Shaping a nanobody to the surface of a carrier domain

How does a binder grip a surface where oily side chains lie beside charges and exposed backbone? The target, a carrier domain-containing protein from Eubacteriales, poses this problem across its helices and loops. Burying nonpolar groups is generally favorable, but polar groups that lose their water need new partners.

Target sequence: MEEKIKKIVQMALEEVNEDADEVIEYGENTALFGKGEGMDSFSFVTLISNIEEQIQEQFGKEVYLVSDQVYEKKYNPFATIGSLEKYIAEQVQEEA

Starting nanobody sequence: EVQLVESGGGLVQAGGSLRLSCVASGIKGPLDWTAWYRQPPGNERDWVATIFLTTPTYADSVKGRFTVSRDNAKNTLYLQMNSLEPEDTATYYCWDIKYEIWGQGTLVTVSS

Computed backbone of the complex, before any changes:
Amino acid sequence: MEEKIKKIVQMALEEVNEDADEVIEYGENTALFGKGEGMDSFSFVTLISNIEEQIQEQFGKEVYLVSDQVYEKKYNPFATIGSLEKYIAEQVQEEA
Amino acid sequence: EVQLVESGGGLVQAGGSLRLSCVASGIKGPLDWTAWYRQPPGNERDWVATIFLTTPTYADSVKGRFTVSRDNAKNTLYLQMNSLEPEDTATYYCWDIKYEIWGQGTLVTVSS
């Protein structure tokens, strides 16, 4: 599961980077979307959509990474690639 | 430095309306992902509404009564509150997820 998630995120990021003005390289601690850093909001939405599509294809599960659960946390799980991957793992496990 | 400042709170009778504002300063670019929360007296902070890019979402308790909107030219987020009930009494806060900052809050009191 962890290896599939890392590959999904890497592939989704590579796809977004093809059209990006500023490329974000894959890395666990890489800033993704937080503290006013990382990708712009439209690139972020594209990334999330690509990931959700791959989760459906690879795990057969329909997850929504931007949901009420995010707002209840009062913090941003999307701040780094690593935090995003951990959040994805939690959501895939809960959708069972 | 980035700051959010809420305003527009006050005392209103049940069934009434209020419009809250959240003004941002020190930001680069628009408020793309900003939310309203509220904290009733003696209770935990609850999510109320979010606007992400152009798409609003609402907590079930406020759907159909509250409307969130944004004016990017003024760096301002709005919460239009209609059909207010005493249960809506709370301190209302705005939160921006990308900058990870809170405003100081504005008090709304709804009398019966």

Every structure and outcome here comes from computation, and none has been measured in the laboratory. Residues are numbered sequentially along each chain, without an antibody numbering scheme. Each candidate carries one mutation and is compared with the parent, the best design so far.

At the outset, the binder's W33, in CDR1, lies against the target's F33, F44, V66, Y71 and F78. CDR2 and the framework share the helical surface, while CDR3 meets the target's loops around K35 and N76.

The binder bearing E100S, in CDR3, is predicted to stick to the target worse than the parent. The glutamate forms a salt bridge with the target's K35 and touches N76. Serine is short and neutral, so losing the charge may be the cost, though this candidate has no reliable pose to inspect.

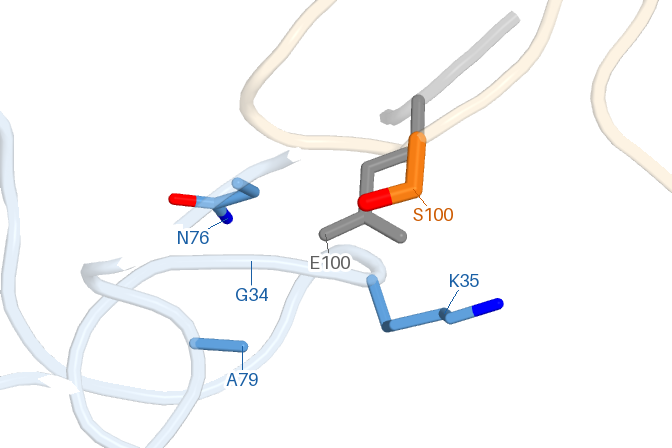
E100S near the target's K35 and N76, with the old side chain gray, the new one orange and target residues blue. Only one of the repeated predictions is pictured each time, with dashes for its possible hydrogen bonds; only those that persist from model to model count as bonds in the text.

Predicted binding strength for the Y99F variant, also in CDR3, seems level with the parent's. Both rings rest against the target's G36, suggesting that the hydroxyl adds little. The parent keeps tyrosine.

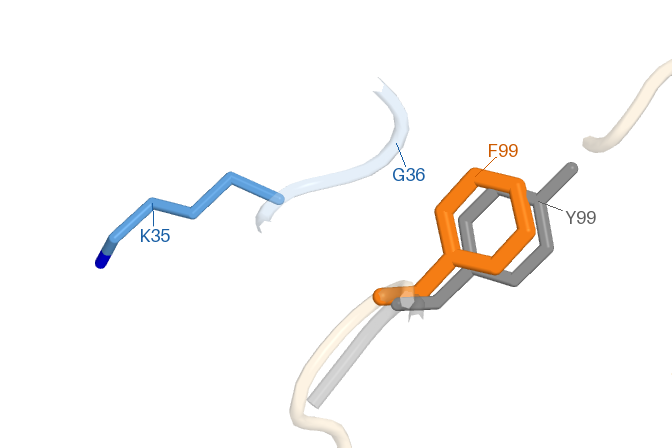
Y99F with the target's K35 and G36.

Under W33I, computed affinity goes down. The broad tryptophan ring spans the target's hydrophobic cluster, which a small branched side chain probably cannot cover. No dependable pose emerges to check this.

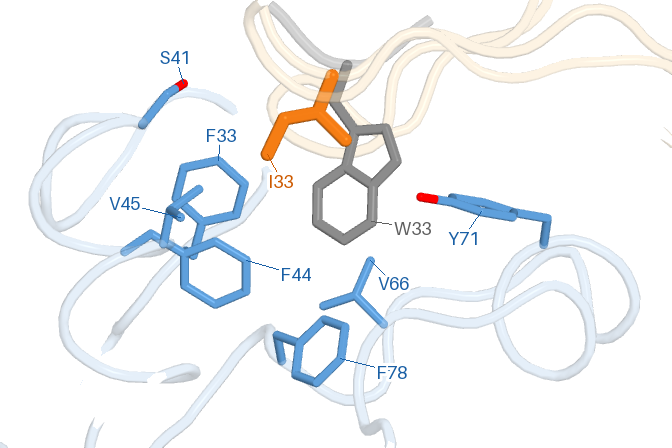
W33I among the target's F33, F44, V66, Y71 and F78.

According to the prediction, E100D makes the binder no better or worse at holding the target. The shorter aspartate only grazes the target's K35 and N76, while the binder's W95 gains contact with the target's K74 and Y75. Retaining the charge may be enough, or the new contacts may compensate. The parent keeps glutamate.

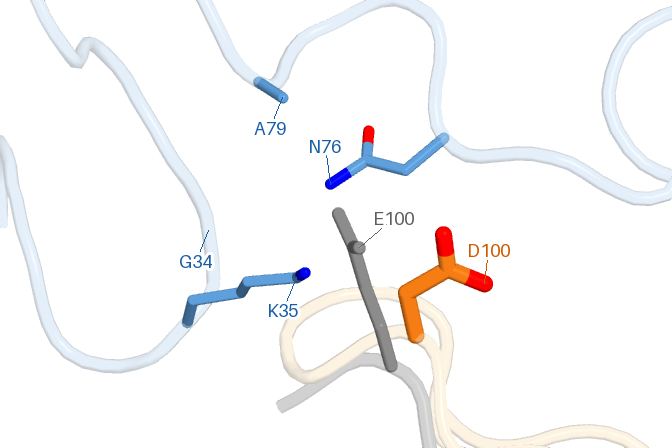
E100D beside the target's K35 and N76.

With D32K, in CDR1, the binder is expected to stick less well than the parent. The aspartate hydrogen-bonds to the target's S41. Lysine is longer and oppositely charged and may not fit there, but its pose is too uncertain to say.

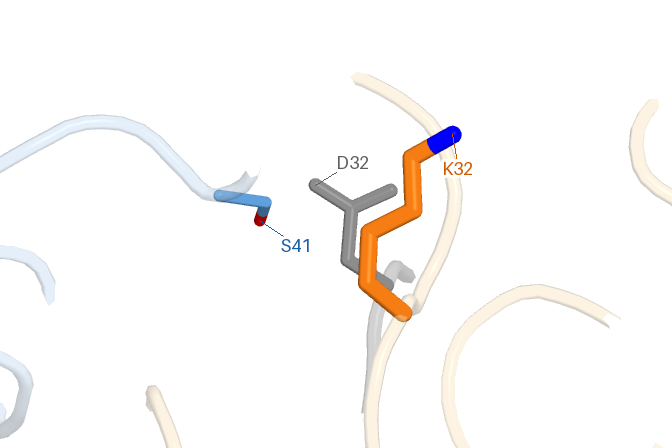
D32K near the target's S41.

Modelled binding strength for Y99L seems about the same as the parent's. Leucine gives up the ring's contact with the target's G36 and just brushes K35, and the binder's K98 loses two hydrogen bonds. A ring appears dispensable in this parent, though the mutation is not kept.

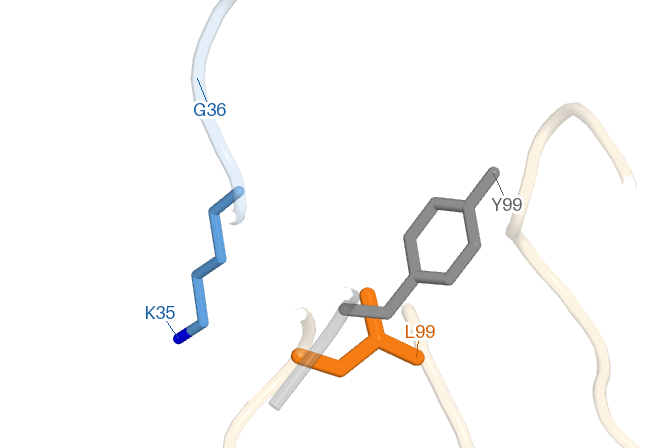
Y99L with the target's K35 and G36.

Under K98R, in CDR3, predicted affinity goes up. Like lysine, arginine touches the target's F33 and hydrogen-bonds to the backbone of K35 and M39, but it lies against G34 in place of G36. The binder's Y99 also settles onto the target's K35. Arginine's flat tip, rich in hydrogen-bond donors, may suit this loop's exposed backbone. This candidate becomes the parent.

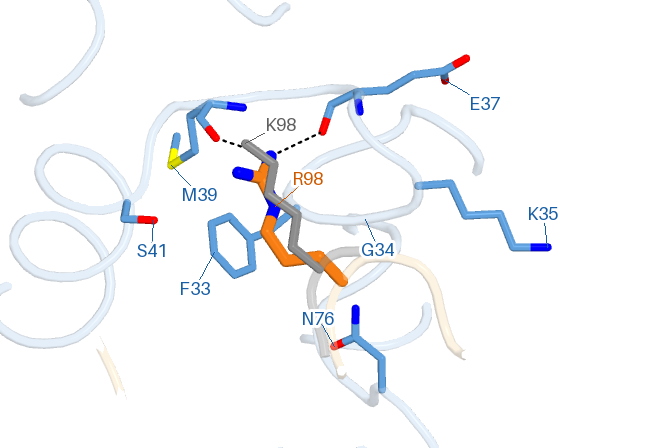
K98R among the target's F33, G34, K35 and M39.

The prediction has T50F, in CDR2, making the binder better at holding the target. Threonine touches only the target's Y71, whereas phenylalanine also reaches S67 and D68, plausibly filling spare room. The pose shifts: the binder's A35 meets the target's Y71, and its W33 takes over from D32 in hydrogen-bonding to the target's S41. The mutation is carried forward.

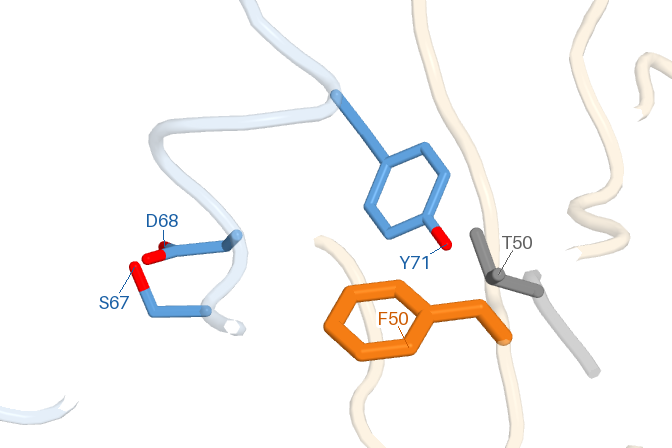
T50F with the target's S67, D68 and Y71.

The binder bearing L53F, in CDR2, is predicted to stick worse than the parent. Leucine has no consistent contact in this pose, while phenylalanine reaches the target's S41, F42 and V45. However, the binder's R98 and E100 each lose a hydrogen bond, so the larger ring may be accommodated at the expense of CDR3.

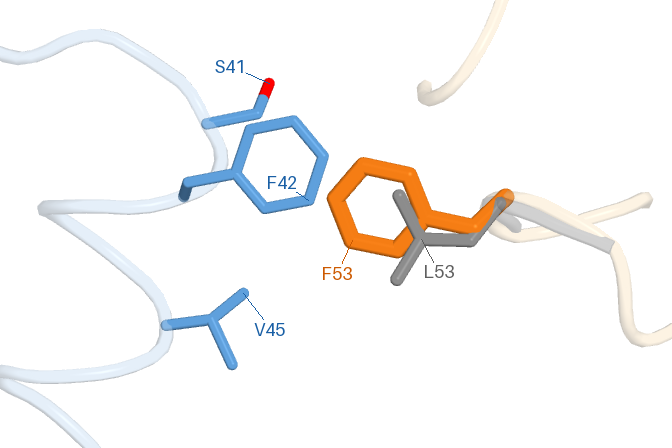
L53F near the target's S41, F42 and V45, with the old binder overlaid on the new pose.

Computed binding strength for D32E seems lower than the parent's. Aspartate now only skims the target's Y71. The longer glutamate hydrogen-bonds to the target's S41, while the binder's W33 loses that bond and its contact with the target's V45, engaging Y71 instead. The exchange appears to be a poor one.

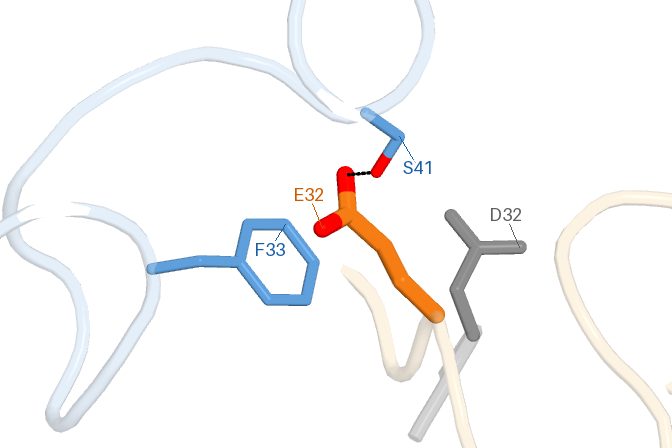
D32E near the target's F33 and S41, with the old binder overlaid on the new pose.

Under I97L, in CDR3, modelled affinity rises. Isoleucine touches the target's N76 and F78, with a backbone hydrogen bond to N76. Leucine loses that bond and F78 but reaches V70 and Y71, and the binder's Y37 and W95 gain contacts on the target's K74 and Y75 loop. Moving the branch one carbon outward may let this region seat more closely. This is the new parent.

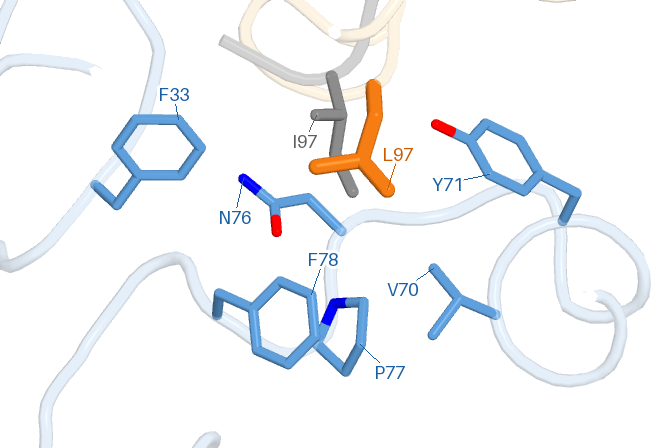
I97L among the target's V70, Y71, N76 and F78.

According to the prediction, G29W, in CDR1, makes the binder far worse at holding the target. Glycine has no lasting contact. Tryptophan reaches the target's M39 and D40, but the binder's W95 comes away from the target's K74 and Y75, and L97 from Y71. The bulk may tilt the binder, or the loop may need glycine's flexibility.

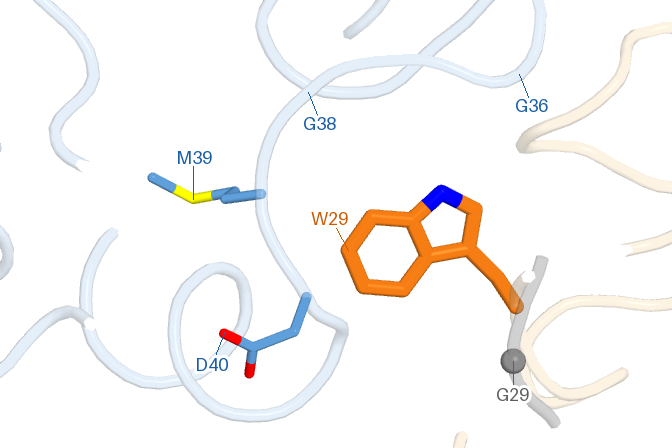
G29W near the target's M39 and D40, with the old binder overlaid on the new pose.

The binder bearing W33F is expected to stick far worse than the parent. Phenylalanine still touches the target's F33 and F44, but loses V66 and, lacking the indole NH, the hydrogen bond to S41. Together with the isoleucine result, this suggests that the position needs tryptophan's full size and perhaps its donor.

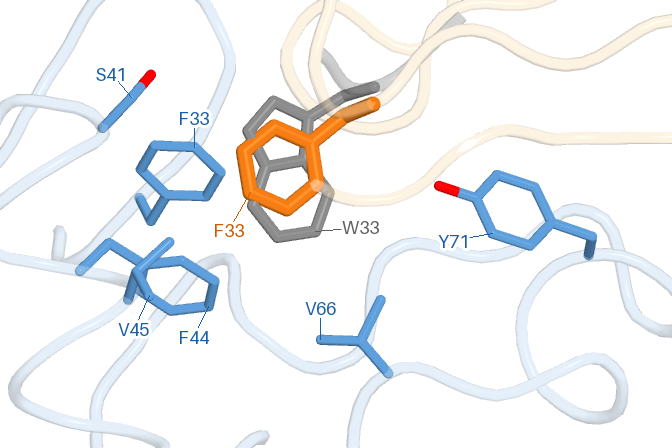
W33F among the target's F33, S41, F44 and V66.

Predicted binding strength for E100S, tried on the current parent, seems lower. Glutamate pairs with the target's K35, touches Y75 and N76, and hydrogen-bonds to the N76 backbone. Serine keeps only a faint touch on N76. Since aspartate is tolerated in the starting design, negative charge is the likeliest requirement.

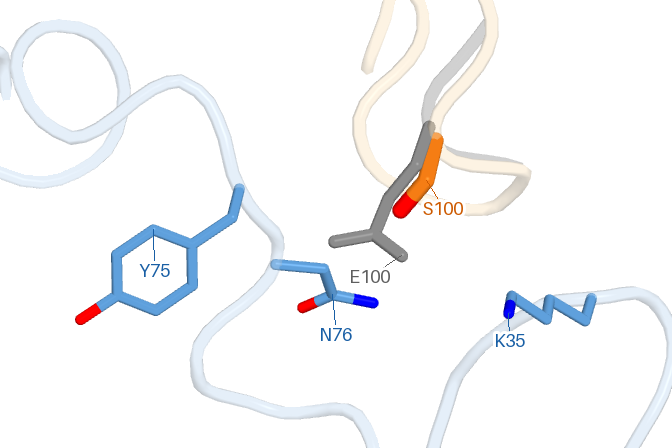
E100S with the target's K35, Y75 and N76.

Under A35S, in the binder's CDR1, computed affinity falls sharply. Both side chains touch the target's Y71, and contacts in CDR3 are only reshuffled, which does not explain so large a drop. One possibility is that the added hydroxyl is buried without a partner.

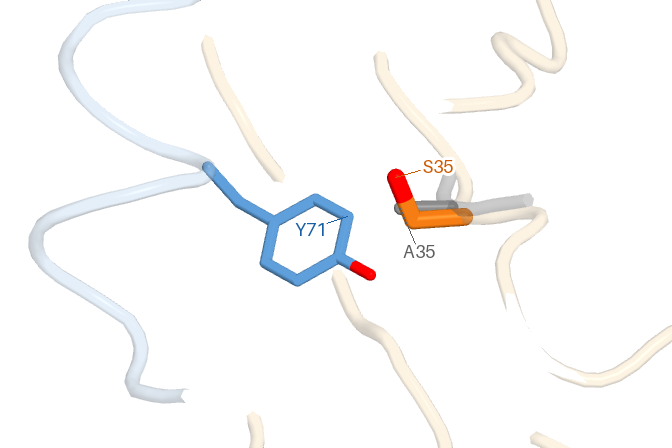
A35S beside the target's Y71.

By the prediction, L53F on the current parent makes the binder far worse at holding the target. Leucine now touches the target's V45, and phenylalanine does just the same. The contacts offer no explanation, but the larger ring is disfavored in both parents.

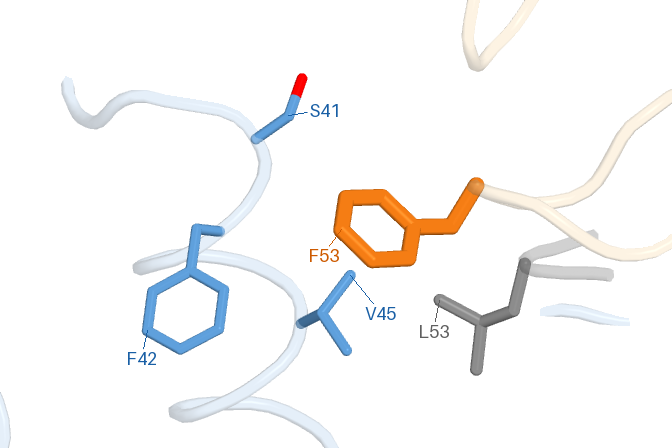
L53F with the target's S41, F42 and V45.

The binder bearing F52E, in CDR2, is predicted to stick less well than the parent. Phenylalanine spans the target's V45 and V66, while glutamate keeps only V66. A carboxylate is probably a poor partner for two valines.

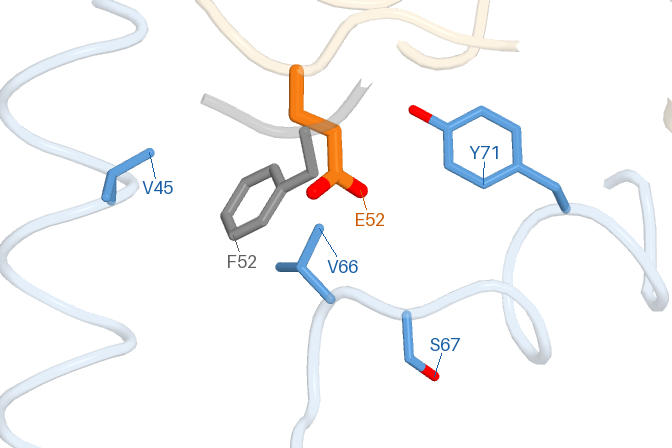
F52E near the target's V45 and V66.

Modelled binding strength for F52L seems far lower than the parent's. Leucine also keeps the target's V66 and loses V45, so being nonpolar is apparently not enough, and the ring's reach may be what counts. The contacts leave unclear why leucine fares worse than glutamate.

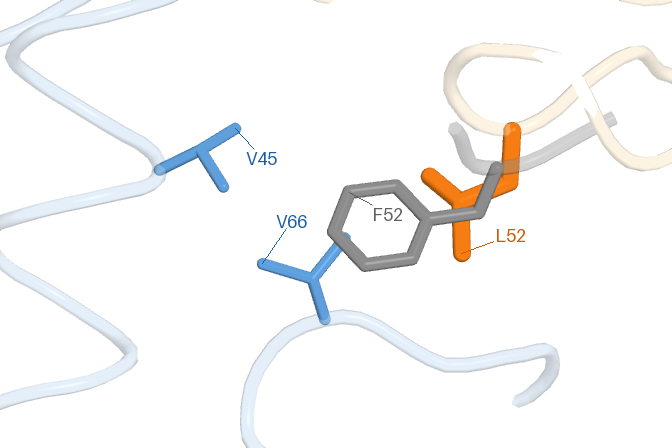
F52L near the target's V45 and V66.

Under Y99N, predicted affinity drops steeply. Tyrosine lies against the target's K35, which asparagine hardly reaches, and the binder's R45 loses its backbone hydrogen bond to the target's K74. Phenylalanine and leucine are tolerated in the starting design, so the position may need nonpolar bulk, although the parent has changed since those comparisons.

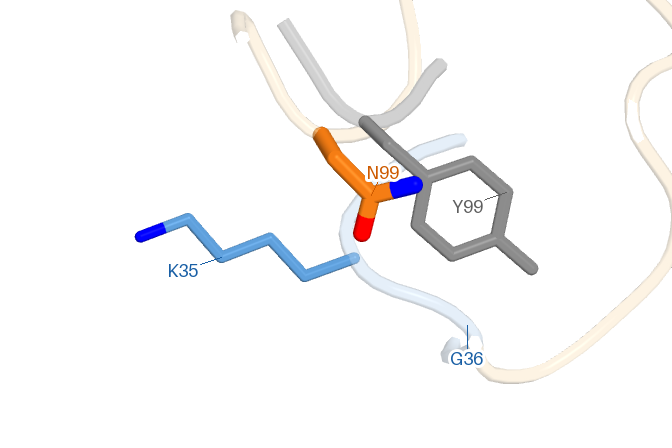
Y99N with the target's K35 and G36.

The best design overall carries K98R, T50F and I97L. It is predicted to bind far better than the start, with moderate confidence in the modelled interface.

Final nanobody sequence: EVQLVESGGGLVQAGGSLRLSCVASGIKGPLDWTAWYRQPPGNERDWVAFIFLTTPTYADSVKGRFTVSRDNAKNTLYLQMNSLEPEDTATYYCWDLRYEIWGQGTLVTVSS

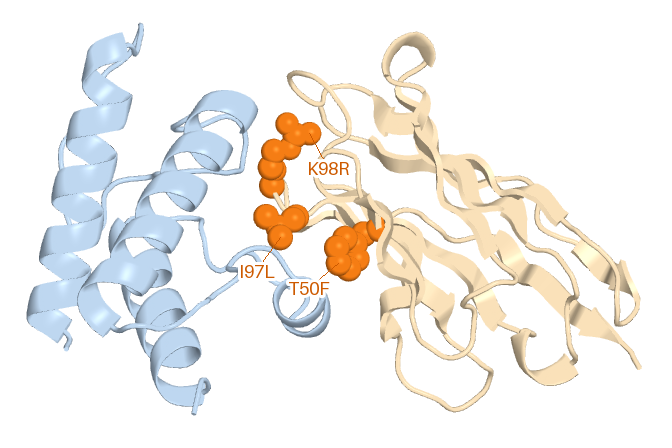
The final complex, with the target pale blue, the binder pale orange and side chains that differ from the start as orange spheres.

The predictions favor a binder that covers this target's hydrophobic surface with closely matched shapes. Tryptophan at binder position 33 covers the target's F33, F44 and V66 and hydrogen-bonds to S41, while phenylalanine at 52 bridges the target's V45 and V66. Around the target's Y71, they favor phenylalanine at binder position 50, leucine at 97 and alanine at 35, alongside the binder's Y37, W47 and W95, which remain untested. Along the target's K35 loop, they favor arginine at binder position 98, a sizeable, largely nonpolar side chain at 99 and an acid at 100.

They disfavor smaller side chains at binder positions 33 and 52, small neutral polar ones at 35, 99 and 100, longer ones at 32, and added aromatic bulk at 29 and 53. A new contact seems worth having only when the rest of the interface stays well seated.